Biochemist: The starting design is a nanobody against pyridoxamine 5'-phosphate oxidase from a Chloroflexota bacterium.

Target: MNIPEPERPHMPDSFGFSIEDYPFEPMSWQWVTEQLQTARNYWVATTRPSGRPHSVPVWGVWVDDAFHFATDPKGVTARNLIENPESVVNLESGDEVVILEGRFELHDSTPAIQVAFNAKYDMPWGEDETIPVFTLRVKKALAWTEANFPSNATRWRF

Nanobody: EVQLVESGGGLVQPGGSLRLSCAASGFYFVLYRFSWVRQAPGKGLEWIGRIGIQGSTDYNPSLKSLVTISRDNSKNTLYLQMNSLRAEDTATYYCATEDSFPGPSRLDYWGQGTTVTVSS

Predicted structure:
Amino acid sequence: MNIPEPERPHMPDSFGFSIEDYPFEPMSWQWVTEQLQTARNYWVATTRPSGRPHSVPVWGVWVDDAFHFATDPKGVTARNLIENPESVVNLESGDEVVILEGRFELHDSTPAIQVAFNAKYDMPWGEDETIPVFTLRVKKALAWTEANFPSNATRWRF
Amino acid sequence: EVQLVESGGGLVQPGGSLRLSCAASGFYFVLYRFSWVRQAPGKGLEWIGRIGIQGSTDYNPSLKSLVTISRDNSKNTLYLQMNSLRAEDTATYYCATEDSFPGPSRLDYWGQGTTVTVSS
């Protein structure tokens, strides 16, 4: 995965400051991947057929430069993603922020995904049996910390 | 309501071929992996093979050269092609969904089965 150059995201004047008064001190991509690897819960936003938003926390893993999660095929999240694969995934913190935007693809899990899931959640999925997973193809990522906002507010466009 | 309906069974001569179908309705077919399973008269269940989300297959090693599983997501239909049939392939053939959330894989929804008889 080639990591694009970090950019400063757009900051509307309604924030009550001029962005030009702050140096651009971008977050590293390594910091982002460390947050994604260590988080236990991920918020996945999906769109119902009606257009109404849906958001739930899920268990997931960051493996092979991508986010993967499994969900009940009888549930709303799975149905929404089949009808509209566009999604946003964010971590829990508003103070150490990671937001991923992109499209999910459904596929059979790889051994690396299974190992990571079993290790992280202590949930054996049987003897290397594959399971259906949704994998996020990231189009855009946003990251910052509240402590250094807006200087470290960073966008990657893949 | 969830339904799996097998069809294509019947009488076939030894050495013949047969293609079974499994029509699915009442759920999002694309979200599921599927298995074929058979049960010969008076015998236990024998797993034939599985097909994944993207069409990859795994087969019972003893049947691998005789069977092919495929899926057509646009028709919500699963297929089992069987070749070089023998009398011992006489059985009721079932399709089933695989459920692996959460935990180990297990067969969840089953069809009613279709009977194949291999006989002169």
């Amino acid at each position: 995965m080639n990591i694009p150059e970090p950019e400063r995201p757009h900051m509307p004047d309604s924030f009550g400051f001029s962005i030009e008064d702050y140096p651009f001190e971008p977050m590293s991509w390594q910091w982002v991947t460390e947050q994604l690897q260590t988080a236990r819960n991920y918020w996945v936003a999906t769109t119902r057929p009606s257009g109404r938003p849906h958001s739930v926390p899920v268990w997931g893993v960051w493996v092979d430069d991508a986010f993967h999660f499994a969900t009940d095929p009888k549930g709303v999240t799975a149905r929404n993603l089949i009808e509209n694969p566009e999604s946003v995934v964010n971590l829990e913190s508003g103070d150490e922020v990671v937001i991923l935007e992109g499209r999910f693809e459904l596929h059979d899990s790889t051994p690396a995904i299974q190992v990571a899931f079993n290790a992280k959640y202590d949930m054996p999925w049987g003897e290397d049996e594959t399971i259906p997973v949704f994998t996020l193809r990231v189009k855009k990522a946003l990251a910052w910390t509240e402590a250094n906002f807006p200087s470290n507010a960073t966008r990657w466009r893949f | 309501e969830v339904q799996l309906v097998e069809s294509g069974g019947g009488l076939v001569q030894p050495g013949g071929s047969l293609r079974l179908s499994c029509a699915a309705s009442g759920f999002y077919f694309v979200l599921y992996r599927f298995s074929w399973v058979r049960q010969a008269p008076g015998k236990g269940l024998e797993w034939i093979g599985r097909i994944g989300i993207q069409g990859s297959t795994d087969y019972n090693p003893s049947l691998k050269s005789l069977v092919t599983i495929s899926r057509d997501n646009s028709k919500n239909t699963l297929y089992l092609q069987m070749n070089s049939l023998r009398a011992e392939d006489t059985a009721t053939y079932y399709c089933a969904t695989e459920d692996s959330f959460p935990g180990p894989s297990r067969l969840d929804y089953w069809g009613q089965g279709t009977t194949v008889t291999v006989s002169s």

How does it sit?

Structural biologist: Every structure and outcome here is predicted; none is measured. Numbering runs sequentially along each chain. In CDR1, Y28, V30 and L31 gather around I82 on a target helix, and Y32 rests on target P73. In CDR2, I53 and Q54 lie along the target strand from L106 to D108. In CDR3, F101 meets the target loop from A70 to D72, and the binder's own D108 forms a salt bridge with target K74.

Biochemist: Each variant is compared with its parent, the best design so far. Verdict on R33A with F101W?

Structural biologist: Predicted beneficial, and both carry forward. Tryptophan keeps the contacts with target A70, T71 and D72, and its larger ring also reaches W59, M123 and W125. Alanine gives up the hydrogen bonds to target T130, but binder R50 now bonds there. The added hydrophobic packing plausibly helps, though neither substitution is tested alone.

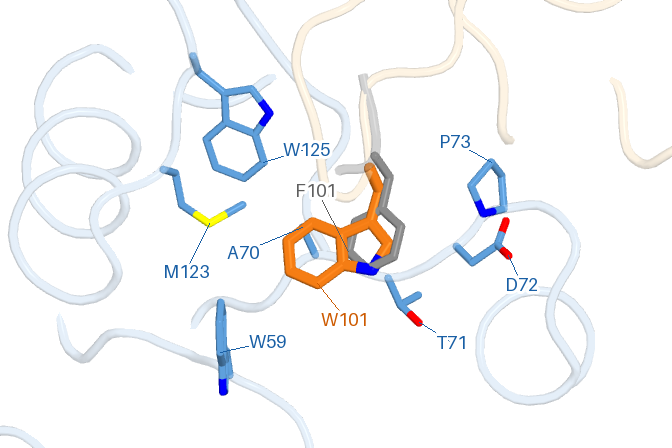
F101W, with the old side chain gray, the new one orange, and target residues including W59, M123 and W125 blue. Each close-up shows one of several predicted models, with close polar atoms joined by dashes; a bond that most other predictions lack is treated as absent in the text.

Biochemist: How would you tag D99N: better, worse or tie?

Structural biologist: Worse, by prediction. Aspartate only grazes target K74, and asparagine only grazes target I131. Next door, binder S100 loses its backbone hydrogen bond to target W125 and its contact with I131, so an unsettled CDR3 may be the cost.

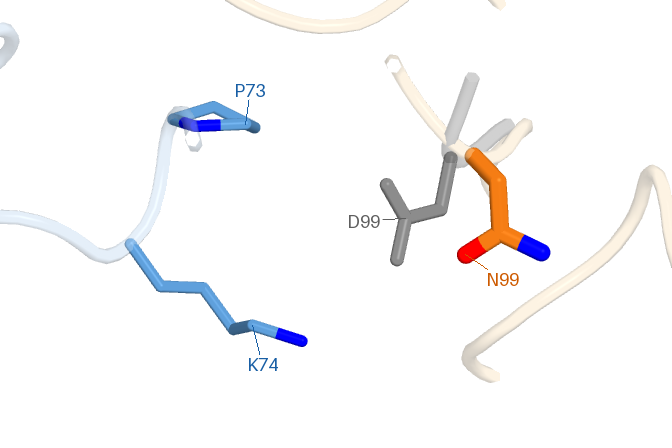
D99N beside target P73 and K74.

Biochemist: Relative to the parent, is Y28Q tighter or looser?

Structural biologist: Predicted to be far looser. Tyrosine lies against R79, I82 and E83 of the target helix and hydrogen-bonds to E83. The variant cannot be placed reliably, but presumably glutamine is a poor replacement for a broad ring.

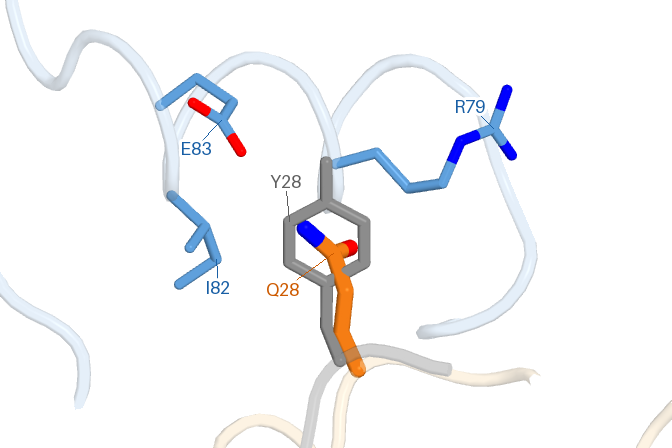
Y28Q with target R79, I82 and E83.

Biochemist: Do Q54E, W101F and P102G together compromise recognition?

Structural biologist: Yes, severely in the prediction, which finds no convincing arrangement. Glutamate would bring negative charge toward target D108, phenylalanine shrinks the ring that reaches target W59, and glycine may loosen CDR3. Any of these could contribute.

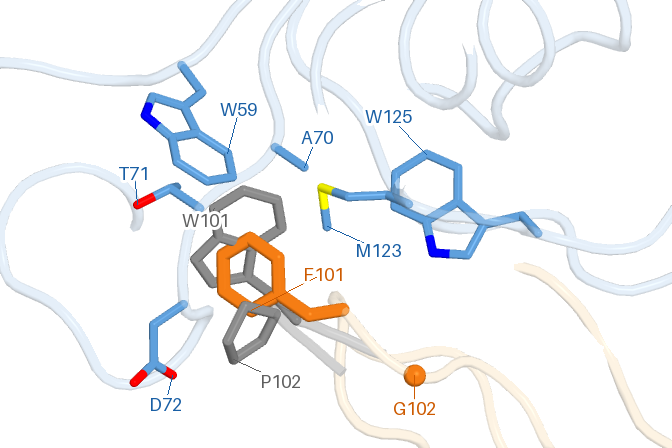
W101F and P102G near target W59, M123 and W125.

Biochemist: Suppose someone swaps in W101E. An upgrade?

Structural biologist: No, a large predicted downgrade, with no dependable binding geometry. Tryptophan sits among target W59, M123 and W125, where burying a carboxylate would probably be costly.

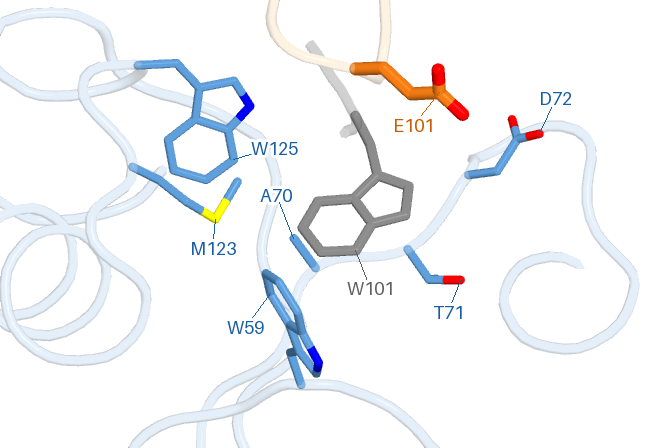
W101E among target W59, D72, M123 and W125.

Biochemist: Your verdict on G52S?

Structural biologist: Beneficial as modelled, and it joins the parent. Glycine hardly reaches target D108, whereas serine hydrogen-bonds to it. Binder Q54 trades one hydrogen bond for packing on that aspartate, and binder R50 gains a bond to the backbone of target T130. A small hydroxyl seems well suited to this acidic spot.

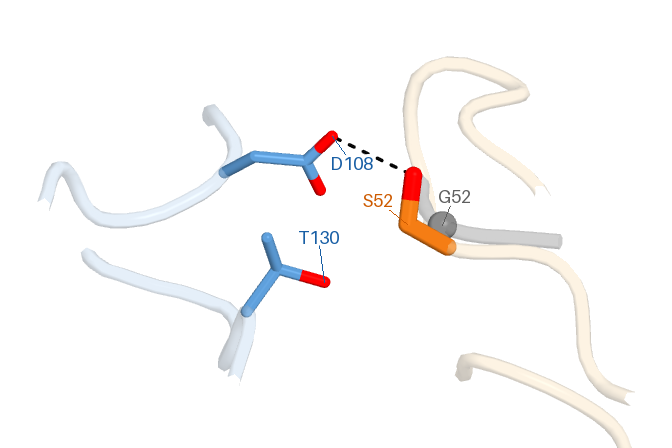
G52S with target D108 and T130.

Biochemist: Better, worse or tie for V30D, Q54H and P104M together?

Structural biologist: Computed to be far worse. In the parent, these positions touch target I82, the H107 strand and P124, respectively. Placing a charge against isoleucine looks unfavorable, but with three substitutions and no reliable structure, the cause stays open.

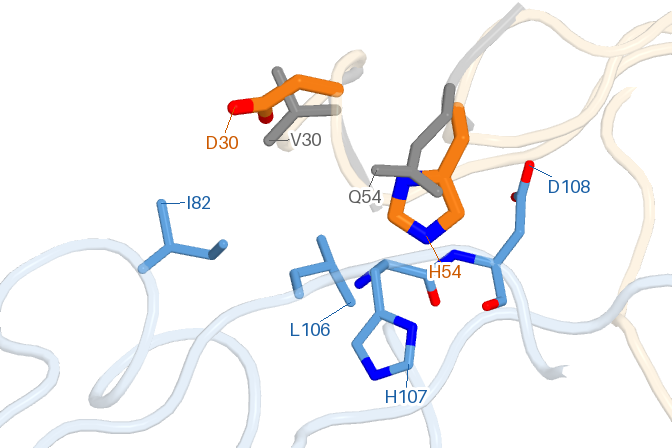
Q54H and V30D, overlaid on the parent's pose, with target I82, H107 and D108.

Biochemist: Is Y28W a tighter or looser binder than the parent?

Structural biologist: Looser, by prediction. Tryptophan still covers target R79, I82 and E83, but the hydrogen bond to E83 disappears. That suggests tyrosine's hydroxyl matters, and a new salt bridge from binder D99 to target K74 apparently does not compensate.

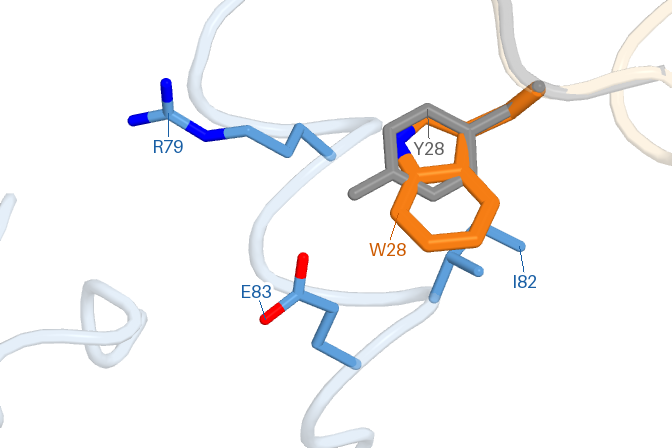
Y28W against target R79, I82 and E83.

Biochemist: Does Y32Q with I53V compromise recognition?

Structural biologist: Yes, predicted recognition suffers badly, and the binder's placement is uncertain. Glutamine removes the ring on target P73, while valine shortens the side chain against target L106, H107 and P132. Both could thin the nonpolar packing.

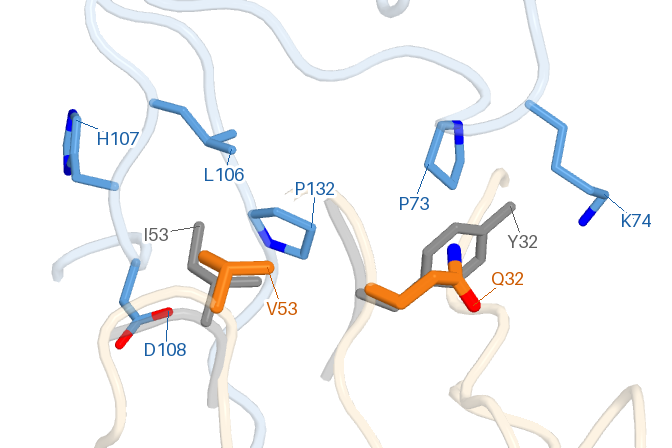
I53V and Y32Q with target P73, L106, H107 and P132.

Biochemist: Would swapping in L31Y and Y32W be an upgrade?

Structural biologist: No, a steep computed downgrade, without a trustworthy complex. Leucine nestles among target P73, A78, I82, L106 and F134, with binder Y32 also on P73. Enlarging both may overcrowd that patch.

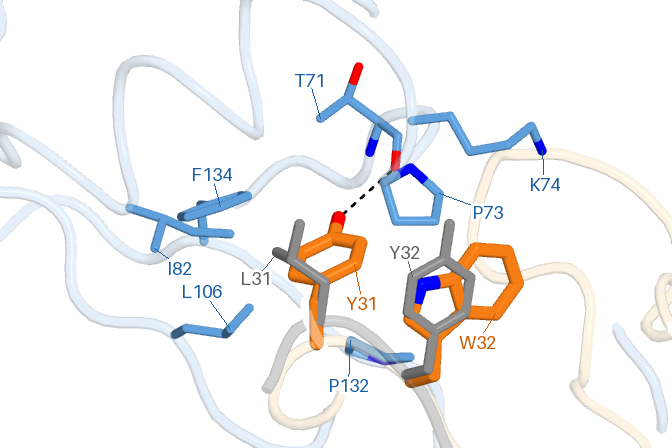
L31Y and Y32W near target P73, I82, L106 and F134.

Biochemist: Verdict on D58K, D99N and S100A?

Structural biologist: Predicted beneficial, so all three enter the parent. Lysine brushes target D128, a complementary charge, and asparagine now rests on target P73. Alanine keeps serine's backbone bond to target W125 and its packing on I131. D99N alone loses those contacts in an earlier parent, so its effect seems to depend on the accompanying residues.

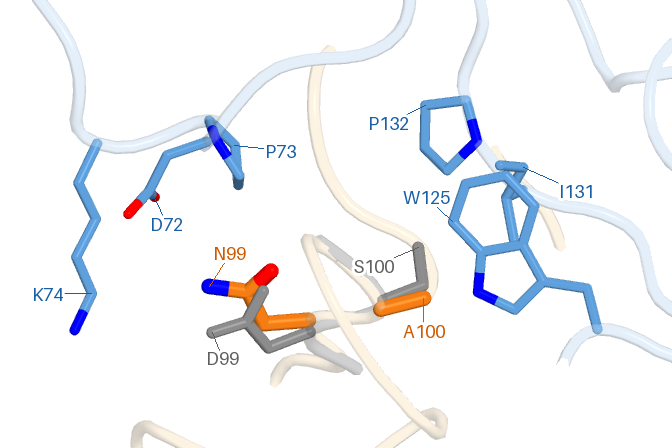
S100A and D99N with target P73, W125 and I131.

Biochemist: Tag Y32V as better, worse or tie.

Structural biologist: Far worse, as modelled. Valine still touches target P73, but binder N99 no longer does, and binder Y28 and V30 lose packing on target E83 and I82, respectively. The tyrosine may brace its neighbors.

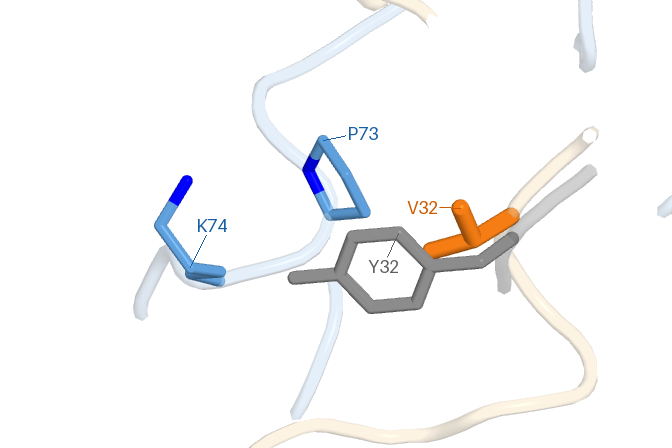
Y32V beside target P73 and K74.

Biochemist: Tighter or looser with D108T on the binder?

Structural biologist: Expected to be much looser. Neutral threonine cannot keep the salt bridge to target K74 and finds no stable partner. CDR3 also loses contacts with target T71, P73 and W125, suggesting that the charge pair helps position the loop.

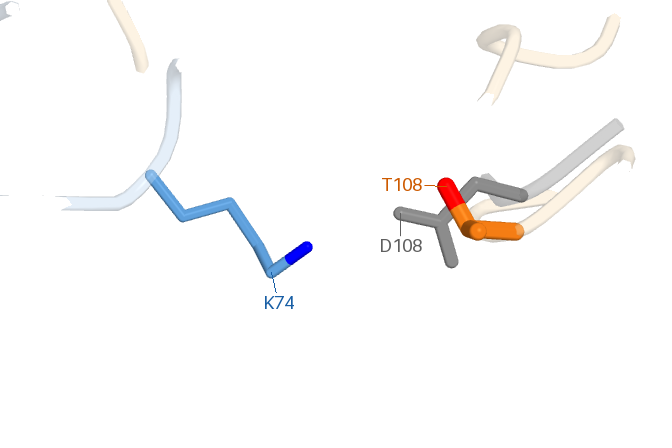
Binder D108T with target K74.

Biochemist: Do Y28F and A100W compromise recognition?

Structural biologist: Yes, predicted recognition declines. Phenylalanine lacks the hydroxyl for target E83 and retains only R79. The new tryptophan lies along target A70 to P73, while binder W101 loses A70, so the two rings may compete for space.

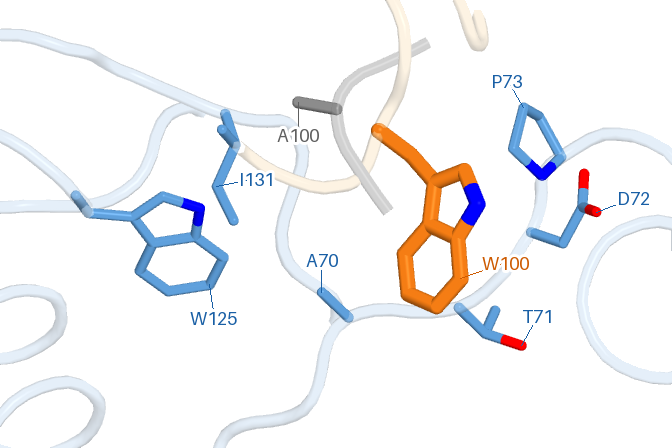
A100W with target A70, T71, D72 and P73.

Biochemist: Suppose the binder takes Q54R, N99R and D108Y. An upgrade?

Structural biologist: No, a major predicted downgrade, with no credible docking. Tyrosine removes the charge that pairs with target K74, and arginine at 99 might repel that lysine. Q54R also replaces a hydrogen-bonding partner of the target strand. Their effects cannot be separated.

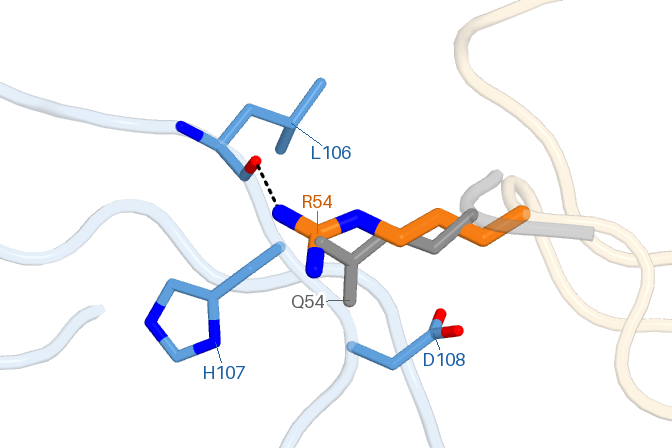
Q54R beside target L106, H107 and D108.

Biochemist: What is the verdict on Y32H, K58R and P104L?

Structural biologist: Detrimental, by prediction. Histidine stays on target P73 and arginine bonds to the backbone of target D128, but leucine loses proline's contact with target P124. Binder A100 also loses its bond to target W125, and binder W101 leaves target W59. These losses seem to outweigh even a new salt bridge from binder R106 to target E129.

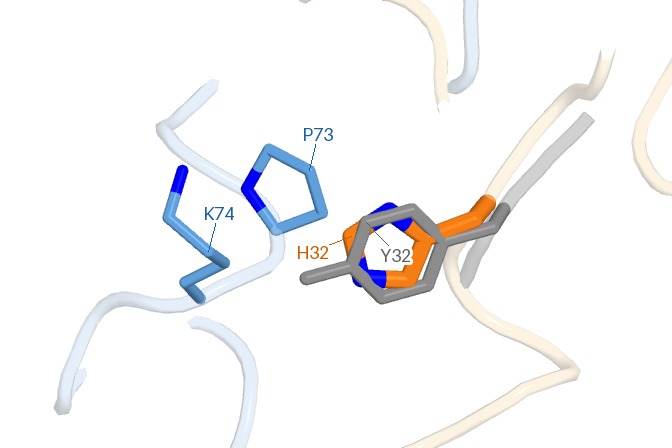
Y32H with target P73 and K74.

Biochemist: Better, worse or tie for R50Y, I53V and Y109W?

Structural biologist: Predicted far worse. Tyrosine forfeits arginine's hydrogen bonds to target T130. Valine loses target H107 but gains a backbone bond to target D108, and tryptophan stays on target K74. Binder W101 also slips from target W59 and F117, so the damage may be spread across the interface.

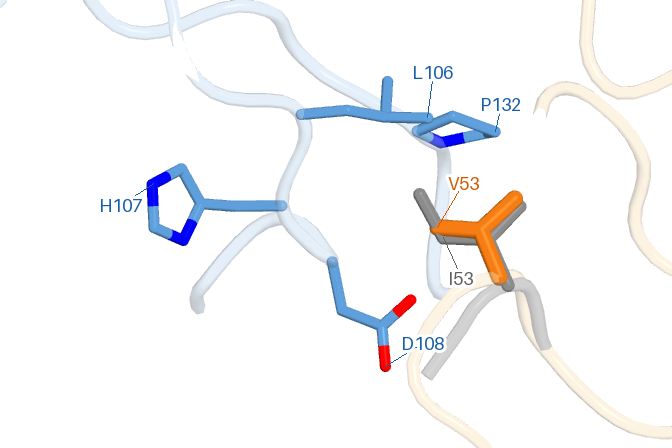
I53V with target L106, H107, D108 and P132.

Biochemist: Against the parent, is Y32G tighter or looser?

Structural biologist: Far looser, as computed. Glycine has no side chain to lay on target P73. Binder V30 and N99 lose their packing too, and binder A100 loses its bond to target W125, again suggesting that tyrosine supports the surrounding loops.

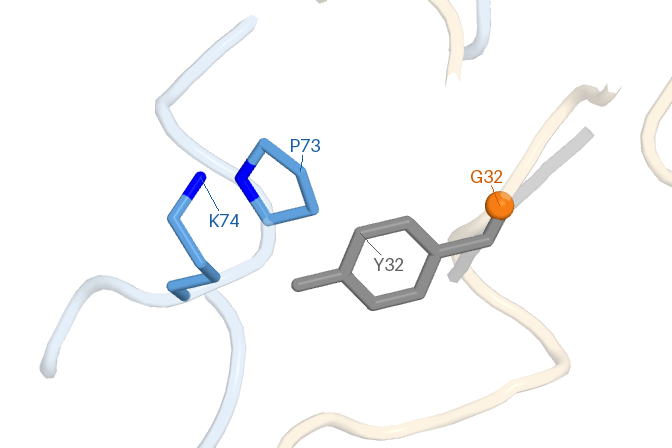
Y32G near target P73 and K74.

Biochemist: Which design comes out best overall?

Structural biologist: The one carrying R33A, G52S, D58K, D99N, S100A and F101W. It is predicted to be far better than the start, with a confidently modelled interface.

Its sequence: EVQLVESGGGLVQPGGSLRLSCAASGFYFVLYAFSWVRQAPGKGLEWIGRISIQGSTKYNPSLKSLVTISRDNSKNTLYLQMNSLRAEDTATYYCATENAWPGPSRLDYWGQGTTVTVSS

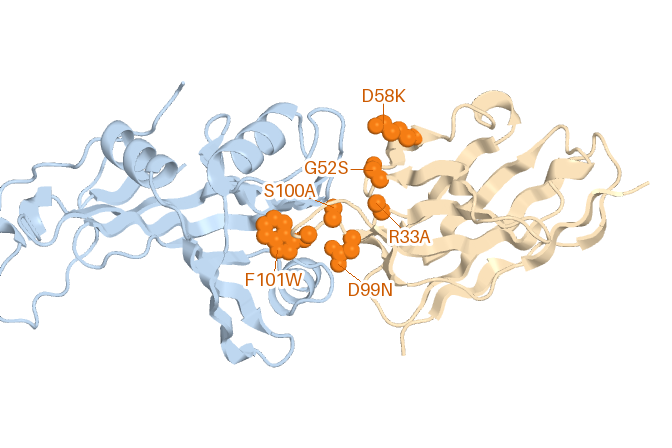
The final complex, with the target pale blue, the binder pale orange and side chains that differ from the start as orange spheres.

Biochemist: So what does this target want from a binder?

Structural biologist: The predictions favor tryptophan at binder 101 against target W59, F117, M123 and W125. They favor tyrosine at 28, offering both ring and hydroxyl to the target helix, and tyrosine at 32 on target P73. Aliphatic residues at 30, 31 and 53 complete the packing, though these are only varied in combinations.

For polar contacts, they favor aspartate at binder 108 facing target K74, serine at 52 facing target D108 and, less certainly, arginine at 50 on target T130 and a small residue at 100. They argue against a carboxylate at 101, replacing either tyrosine, breaking the salt bridge to target K74, or adding bulk where the loops already fit closely.